# Nanobody design against HypA

The target was the archaeal hydrogenase maturation factor HypA.

Target sequence: MHDAVIAKSILRDLEQYGSIKKAYLEIGELFGIEPDHLLEHLKEVSDIEFDVVQSKSEVICKDCKFKGQANITMRMHDFVLYDCPKCGSSVEVIKGDKIIIVKVEK

Starting nanobody (both chains are numbered sequentially, with no antibody numbering scheme): EVQLVESGGGVVQPGGSLRLSCAASGSISSLLYMAWYRQAPGKQRELVALITSDGITASADSVKGRFTISRVNAKDTVYLQMNSLRPEDTALYYCYMKGREGYEVLHYWGQGTLVTVSS

Computed backbone of the complex, before any changes:
């Protein structure tokens, strides 16, 4: 039930804003949790309205100098594995591996 | 906080075997996987094998059939059994742990153990 733990952790962080009606979340594609699955768990434990979108990754490969979206090689329940789409080497993630609270509306 | 300490590296002849160990200390609220990576001189670090919190394993094509990852939860220890070693397996081998605290991703690396395959 990792999605439920993630949802509760997001709600705890949202408490700092006081009473809110809507929150906007961005899930990086390399984080591994599907937006619809997270939204389902958020609805179970909160009356806050959520807008949840997935963002594309940006990675850099030091071997072949590729810069762009990562190649996802394996999808597990709550994470993904990825590499360079050009050469298959490990990559440095610039963005797309986090959940971000983009904004809230009171 | 987690600390990872590798051991078991050494010098071995081609065709030989070694067993690497990784001892984890500390705790993490949500483990995703533990893994072995390796880095040869002049190359980037590459994934060798991983084991998930549920015990599912995966390995690089270059080591399939030769290397086996395993975990003993009671001792917080991950092993890499390396058989049929080749000179191209020479590298610094790192233990890695990926986990979460809430929705933050946590990464822990060991300092590495050297494996040299030569006659």
């Amino acid at each position: 039930m990792h999605d439920a733990v993630i949802a509760k952790s997001i709600l705890r962080d949202l408490e700092q804003y006081g009473s809110i009606k809507k929150a906007y979340l961005e899930i990086g594609e390399l984080f591994g949790i599907e937006p619809d699955h997270l939204l389902e768990h958020l609805k179970e434990v909160s009356d806050i309205e959520f807008d949840v979108v997935q963002s594309k990754s940006e990675v850099i490969c030091k071997d072949c100098k590729f810069k762009g979206q990562a190649n996802i090689t394996m999808r597990m329940h709550d994470f993904v594995l990825y590499d360079c789409p050009k050469c298959g080497s490990s990559v440095e993630v610039i963005k797309g591996d986090k959940i971000i609270i983009v904004k809230v509306e009171k | 906080e987690v600390q990872l300490v590798e051991s078991g590296g050494g010098v071995v002849q081609p065709g030989g075997s070694l067993r690497l160990s990784c001892a984890a200390s500390g705790s993490i609220s949500s483990l995703l996987y533990m893994a072995w990576y390796r880095q040869a001189p002049g190359k980037q670090r590459e994934l060798v094998a991983l084991i998930t919190s549920d015990g599912i394993t995966a390995s690089a094509d270059s080591v399939k059939g030769r290397f086996t990852i395993s975990r003993v939860n009671a001792k917080d220890t991950v092993y890499l059994q390396m058989n049929s070693l080749r000179p191209e397996d020479t590298a610094l081998y790192y233990c890695y742990m990926k986990g979460r605290e809430g929705y933050e991703v946590l990464h822990y690396w060991g300092q590495g153990t050297l494996v040299t395959v030569s006659s």

All structures and outcomes below came from computer prediction rather than laboratory measurement.

## Step 1: L50A

L50A, in CDR2, scored far below the starting design. The leucine had rested against target L81, and with alanine in its place the nanobody could not be reliably positioned on the target. A lone methyl group was probably too small to cover this hydrophobic strand residue. The starting design remained the running best.

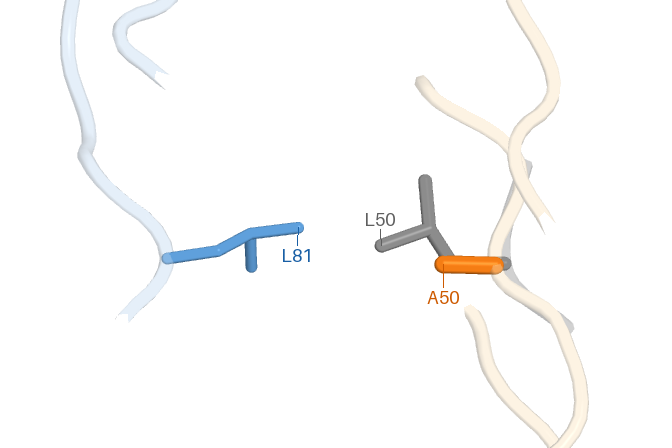
L50A laid onto the earlier design's pose beside target L81, with the old side chain gray, the new one orange and target residues blue. These views use one predicted model apiece and draw its polar contacts as dashes; the discussion ignores those that don't recur across predictions.

## Step 2: S30I+K98R

Predicted affinity increased with S30I+K98R, which became the running best. In CDR1, S30 had hydrogen-bonded to target H2, whereas isoleucine lay against both H2 and V5 of that helix. In CDR3, K98 had made no consistent contact, but the longer arginine reached the backbone of target V80 with a hydrogen bond. Either mutation, or both, could have supplied the gain.

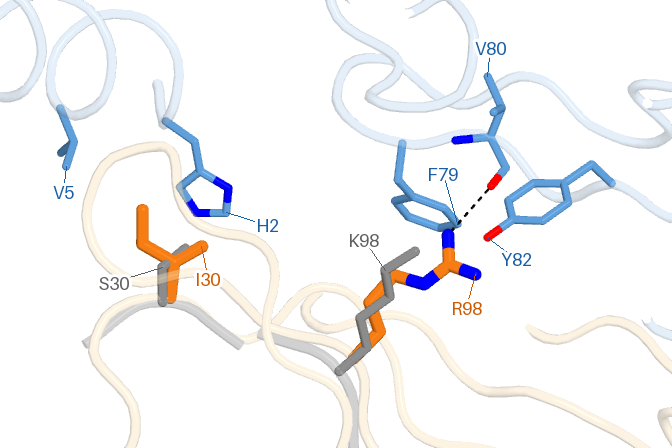
S30I+K98R with target H2, V5, F79, V80 and Y82.

## Step 3: L32T+L50R

L32T+L50R was predicted to impair binding severely and was discarded. Binder L32, in CDR1, had contacted target F79, and binder L50 had contacted target L81; the variant had no dependable binding pose. Putting a small polar residue and a charged one against these hydrophobic side chains probably suited neither, though their effects could not be separated.

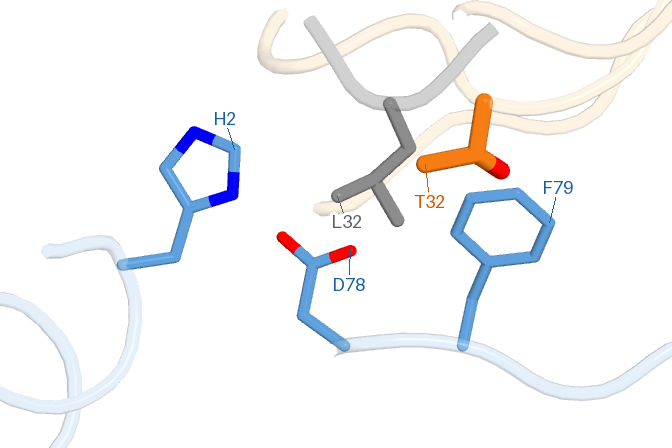
L32T with target H2, D78 and F79.

## Step 4: Y33F

Y33F, in CDR1, scored above the running best and replaced it. Phenylalanine sat against target F79 and L81 just as tyrosine had, while binder L50 eased away from L81. The contacts did not explain the gain, but removing the hydroxyl may have avoided the cost of burying a polar group in a hydrophobic patch.

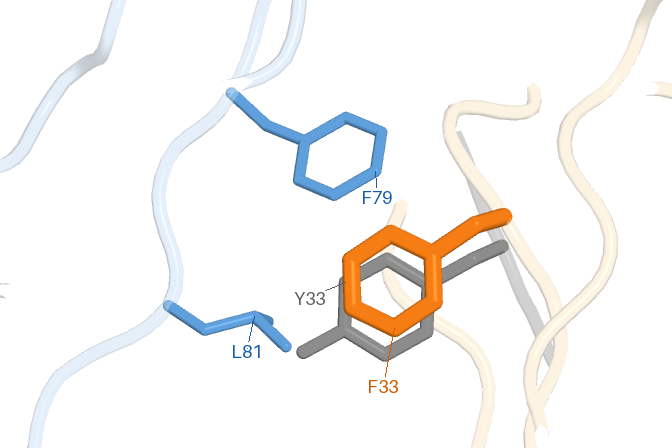
Y33F with target F79 and L81.

## Step 5: V105K

With V105K, in CDR3, predicted binding was reduced. Valine had leaned on target F31, whereas lysine formed a salt bridge with target D97; framework Q44 also gained a hydrogen bond to target D63. These polar contacts apparently did not repay the lost hydrophobic one, perhaps because charges near the surface are already well solvated. V105 was retained.

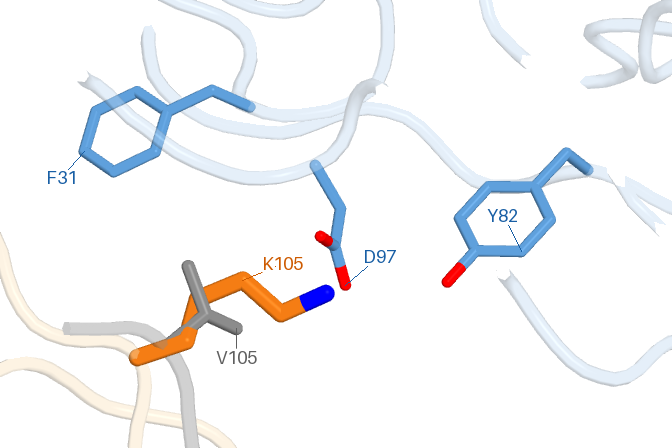
V105K with target F31, Y82 and D97.

## Step 6: A58W+R98L

Predicted affinity decreased sharply with A58W+R98L, so neither mutation was kept. In CDR2, tryptophan made full contact with target M74, which alanine had only grazed. Leucine at binder position 98 touched target F79 but could not make arginine's hydrogen bond to the target V80 backbone. Binder R100 gained a bond to the target F31 backbone. The lost arginine was a plausible cause, but the bulky tryptophan could also have contributed.

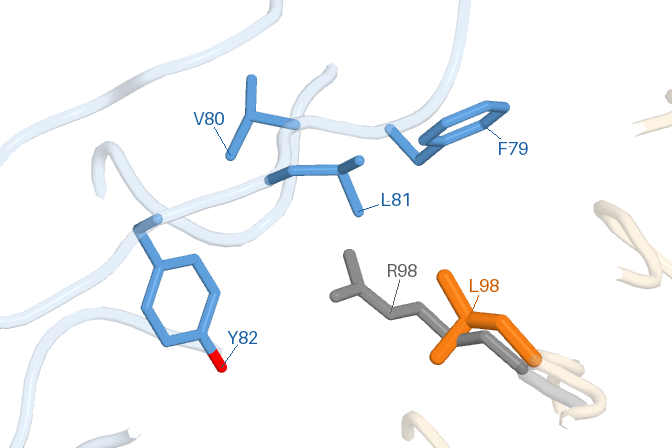
R98L with target F79, V80, L81 and Y82.

## Step 7: Y103E

Y103E, in CDR3, was predicted to diminish binding and was dropped. Tyrosine had contacted target S9, I10, D13, F31 and I99, with a hydrogen bond to D13. Glutamate still touched target S9, I10 and I99 and hydrogen-bonded to S9 and the I10 backbone, while its own backbone paired with that of I99. However, it lost F31 and brought a negative charge close to D13. Repulsion and a carboxylate among isoleucines probably outweighed the new bonds.

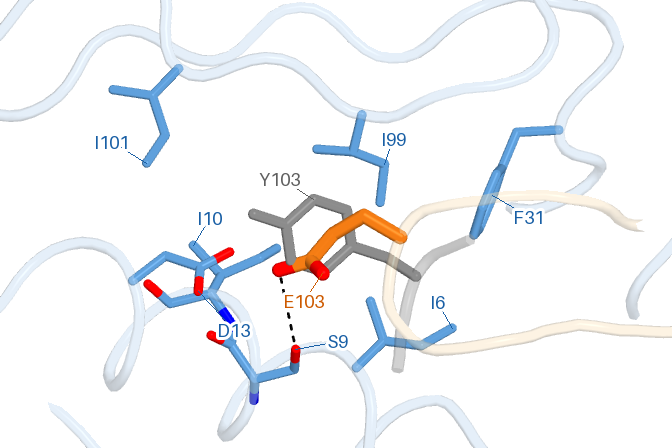
Y103E with target I6, S9, I10, D13, F31, I99 and I101.

## Step 8: F33L

F33L scored below the running best. Phenylalanine had spanned target F79 and L81, but leucine reached only F79. Binder R100 picked up a salt bridge with target D78, without rescuing the result. Hydrophobicity alone seemed insufficient at binder position 33, where a broad ring could cover both target residues. Phenylalanine stayed.

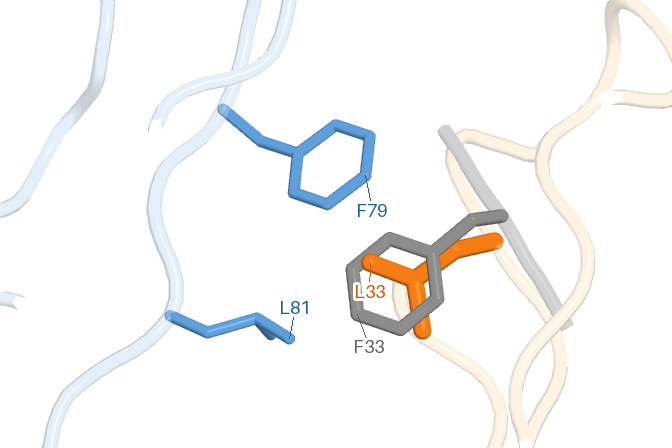
F33L with target F79 and L81.

## Step 9: D54G

D54G left predicted binding essentially unchanged. Neither aspartate nor glycine at this CDR2 position had a lasting contact with the target, which probably explained why removing the side chain and its charge mattered so little. The running best kept D54.

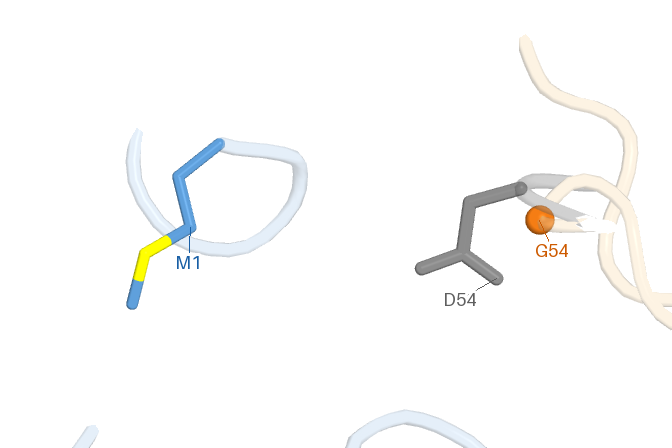
D54G with target M1.

## Step 10: L32E+L50F

L32E+L50F scored far below the running best and was rejected. Glutamate gave up leucine's contact with target F79 and merely brushed target H2 and D78. Phenylalanine at binder position 50 pressed against target M74 and L81, both only lightly touched by leucine, and binder R98 gained a hydrogen bond to the target F31 backbone. Trading the F79 contact for a charge near acidic D78 was a likely cost, although L50F was not tested alone.

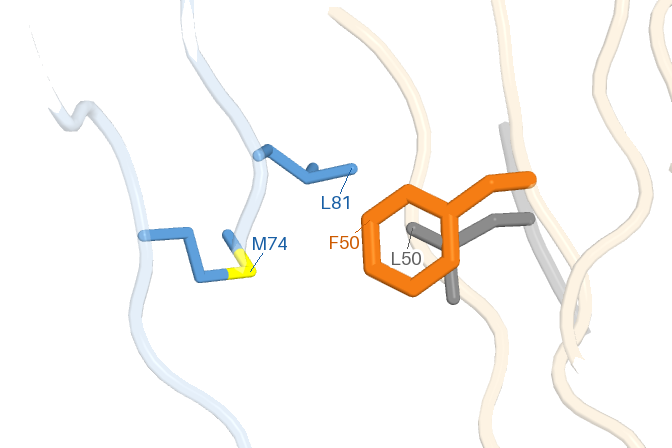
L50F with target M74 and L81.

## Step 11: F33D

F33D was predicted to impair binding drastically. Phenylalanine had covered target F79 and L81, and with aspartate no credible pose emerged. A short, charged side chain would neither cover that patch nor bury easily against it. This fit the order seen at binder position 33: phenylalanine ahead of tyrosine and leucine, with aspartate causing the largest loss. The mutation was not adopted.

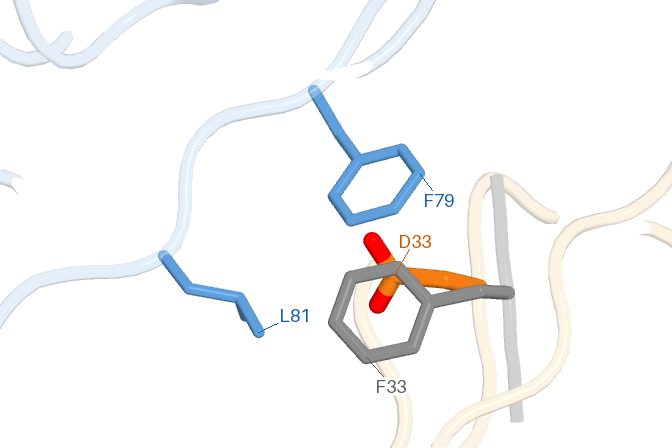
F33D with target F79 and L81.

## Step 12: R98G

Predicted affinity decreased with R98G. The hydrogen bond to the target V80 backbone disappeared, and glycine offered no contact in return. The rest of CDR3 also shifted: R100 left target I6 for target I33, Y103 stopped packing against target S9 and D13 but bonded to the S9 backbone, and E104 met target K98. The arginine may therefore have helped position the loop as well as gripping the target, and it was kept.

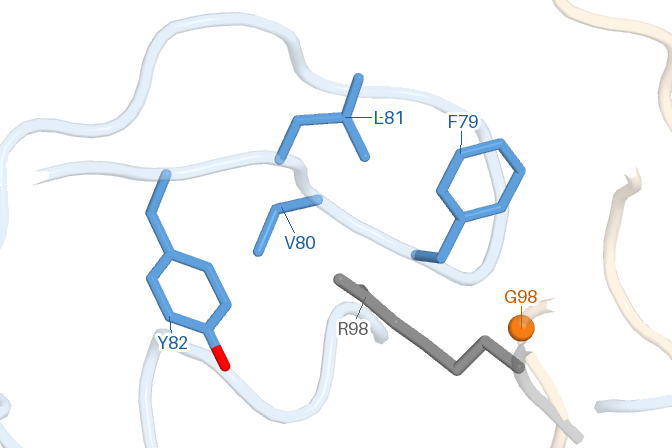
R98G with target F79, V80, L81 and Y82.

## Step 13: R98V

R98V greatly reduced predicted binding and was set aside. Valine also lost the bond to target V80 and found no stable partner, while binder R100 gained contacts with target I33 and the target F31 backbone. Leucine, glycine and valine all lacked a long hydrogen-bond donor, which suggested that this was what the position needed. The contacts did not show why valine cost more than glycine.

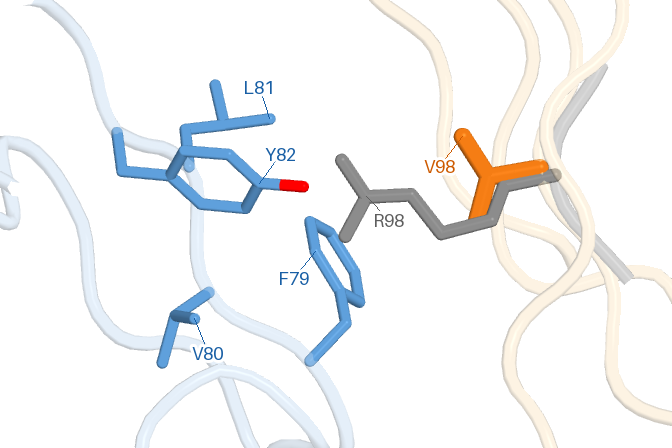
R98V with target F79, V80, L81 and Y82.

## Step 14: L32Y

L32Y was predicted to diminish binding strongly, so leucine stayed. Tyrosine kept the contact with target F79 and added target D78, but binder I30 lost target V5. Elsewhere, binder L50, R98 and E104 gained contacts with target L81, Y82 and K98, respectively. The contacts gave no clear reason for so large a loss, though the bigger ring may have disturbed how CDR1 sat.

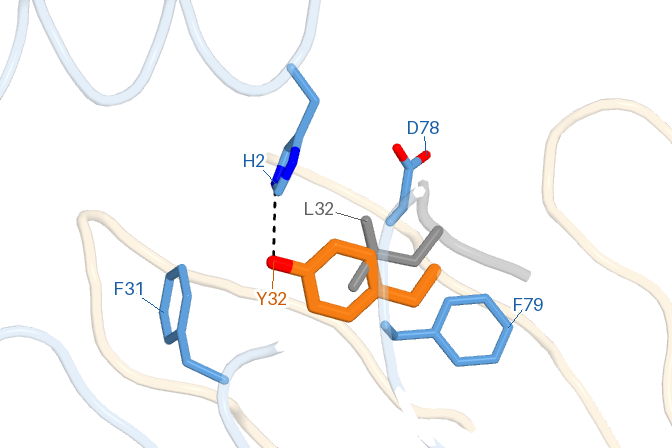
L32Y with target H2, F31, D78 and F79.

## Step 15: I30Q+G102Y

With I30Q+G102Y, predicted affinity stayed about the same. Glutamine touched and hydrogen-bonded to target H2 but lost isoleucine's contact with target V5. In CDR3, tyrosine lay against target S9, where glycine had only skimmed target I6 and S9. Framework Q39, Q44 and R45 gained contacts with target D63, G88 and S89, respectively. The mutations may have been individually neutral or may have offset each other; neither was carried forward.

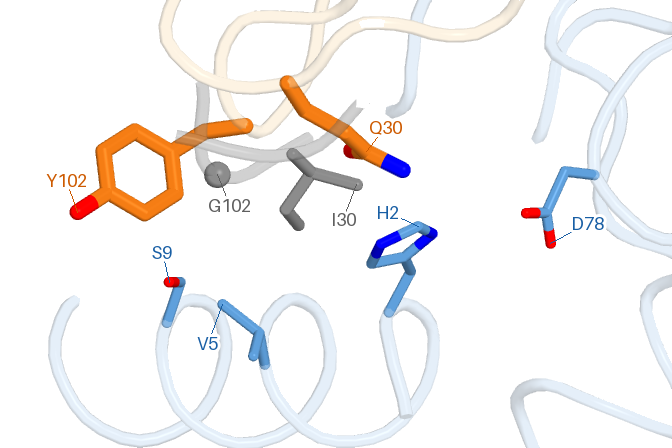
I30Q+G102Y with target H2, V5, S9 and D78.

## Step 16: Y103L

Y103L was predicted to improve binding and became the running best. Leucine gave up tyrosine's contacts with target D13 and F31, kept target S9, I10 and I99, and paired its backbone with that of I99. Framework Y37 gained a contact with target S90, while framework Q39 and R45 gained hydrogen bonds to target D63 and S89. Glutamate had made the same backbone pairing yet scored below tyrosine, so the advantage probably lay in placing a compact, nonpolar side chain among the isoleucines.

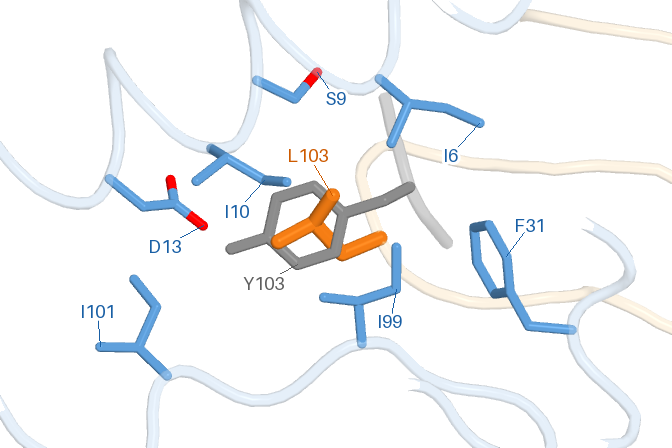
Y103L with target I6, S9, I10, D13, F31, I99 and I101.

## Step 17: L31G

L31G, in CDR1, scored below the running best and was not kept. Leucine had made only glancing contact with target H2, and glycine made none that persisted; framework R45 gained a backbone hydrogen bond to target D63. These small changes did not account for the loss. Glycine may have loosened the loop that presented binder L32 and F33.

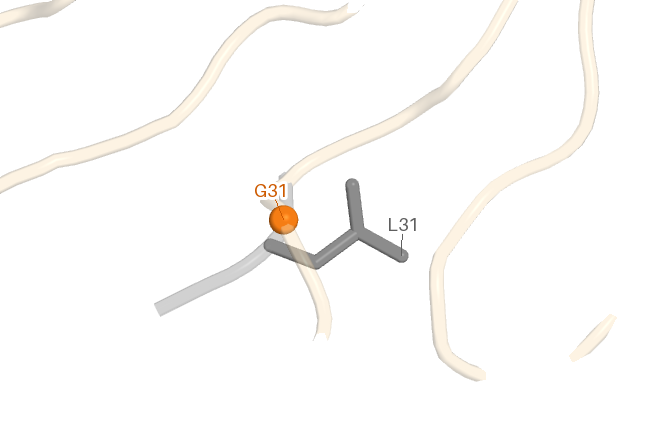
L31G, with no target residue close enough to be drawn.

## Final design

The best design overall came from step 16 and carried S30I+Y33F+K98R+Y103L. It scored far above the starting nanobody, and its interface was predicted with confidence.

Final sequence: EVQLVESGGGVVQPGGSLRLSCAASGSISILLFMAWYRQAPGKQRELVALITSDGITASADSVKGRFTISRVNAKDTVYLQMNSLRPEDTALYYCYMRGREGLEVLHYWGQGTLVTVSS

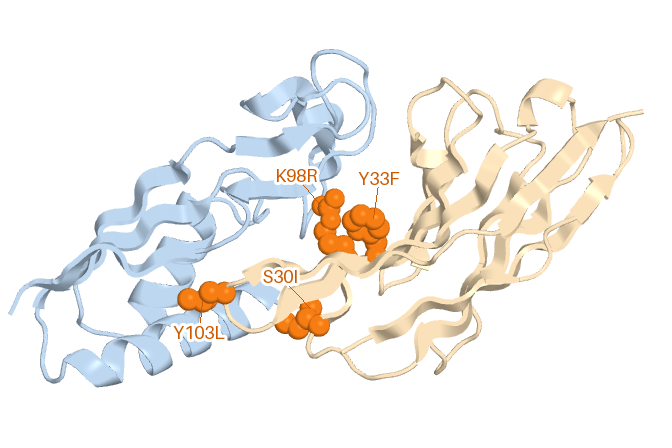
The final complex, with the target pale blue, the binder pale orange and the side chains that differ from the start shown as orange spheres.

## What HypA wanted from a binder

The predictions favored well-fitted hydrophobic cover for target F79 and L81. Binder F33 spanned both, with L32 on F79 and L50 on L81. Position 33 did best with an aromatic ring lacking a hydroxyl. Every variant that replaced L32 or L50 scored far lower, although only L32Y and L50A were tested singly.

In CDR3, the predictions favored arginine at 98 to reach the target V80 backbone, leucine at 103 against target I10 and I99, and valine over lysine at 105 against target F31. Binder R100 contacted target I6, F31 and D78, and framework residues met target D63 and G88 to S90, but none of these binder residues was mutated. Binder position 54 tolerated glycine, and the preference for isoleucine at 30 was never isolated.

The changes to avoid, according to the predictions, were charges at binder positions 33, 103 and 105, short side chains at 50 and 98, tyrosine at 32 and glycine at 31. New salt bridges and hydrogen bonds did not make up for lost hydrophobic contact in the variants that made that trade.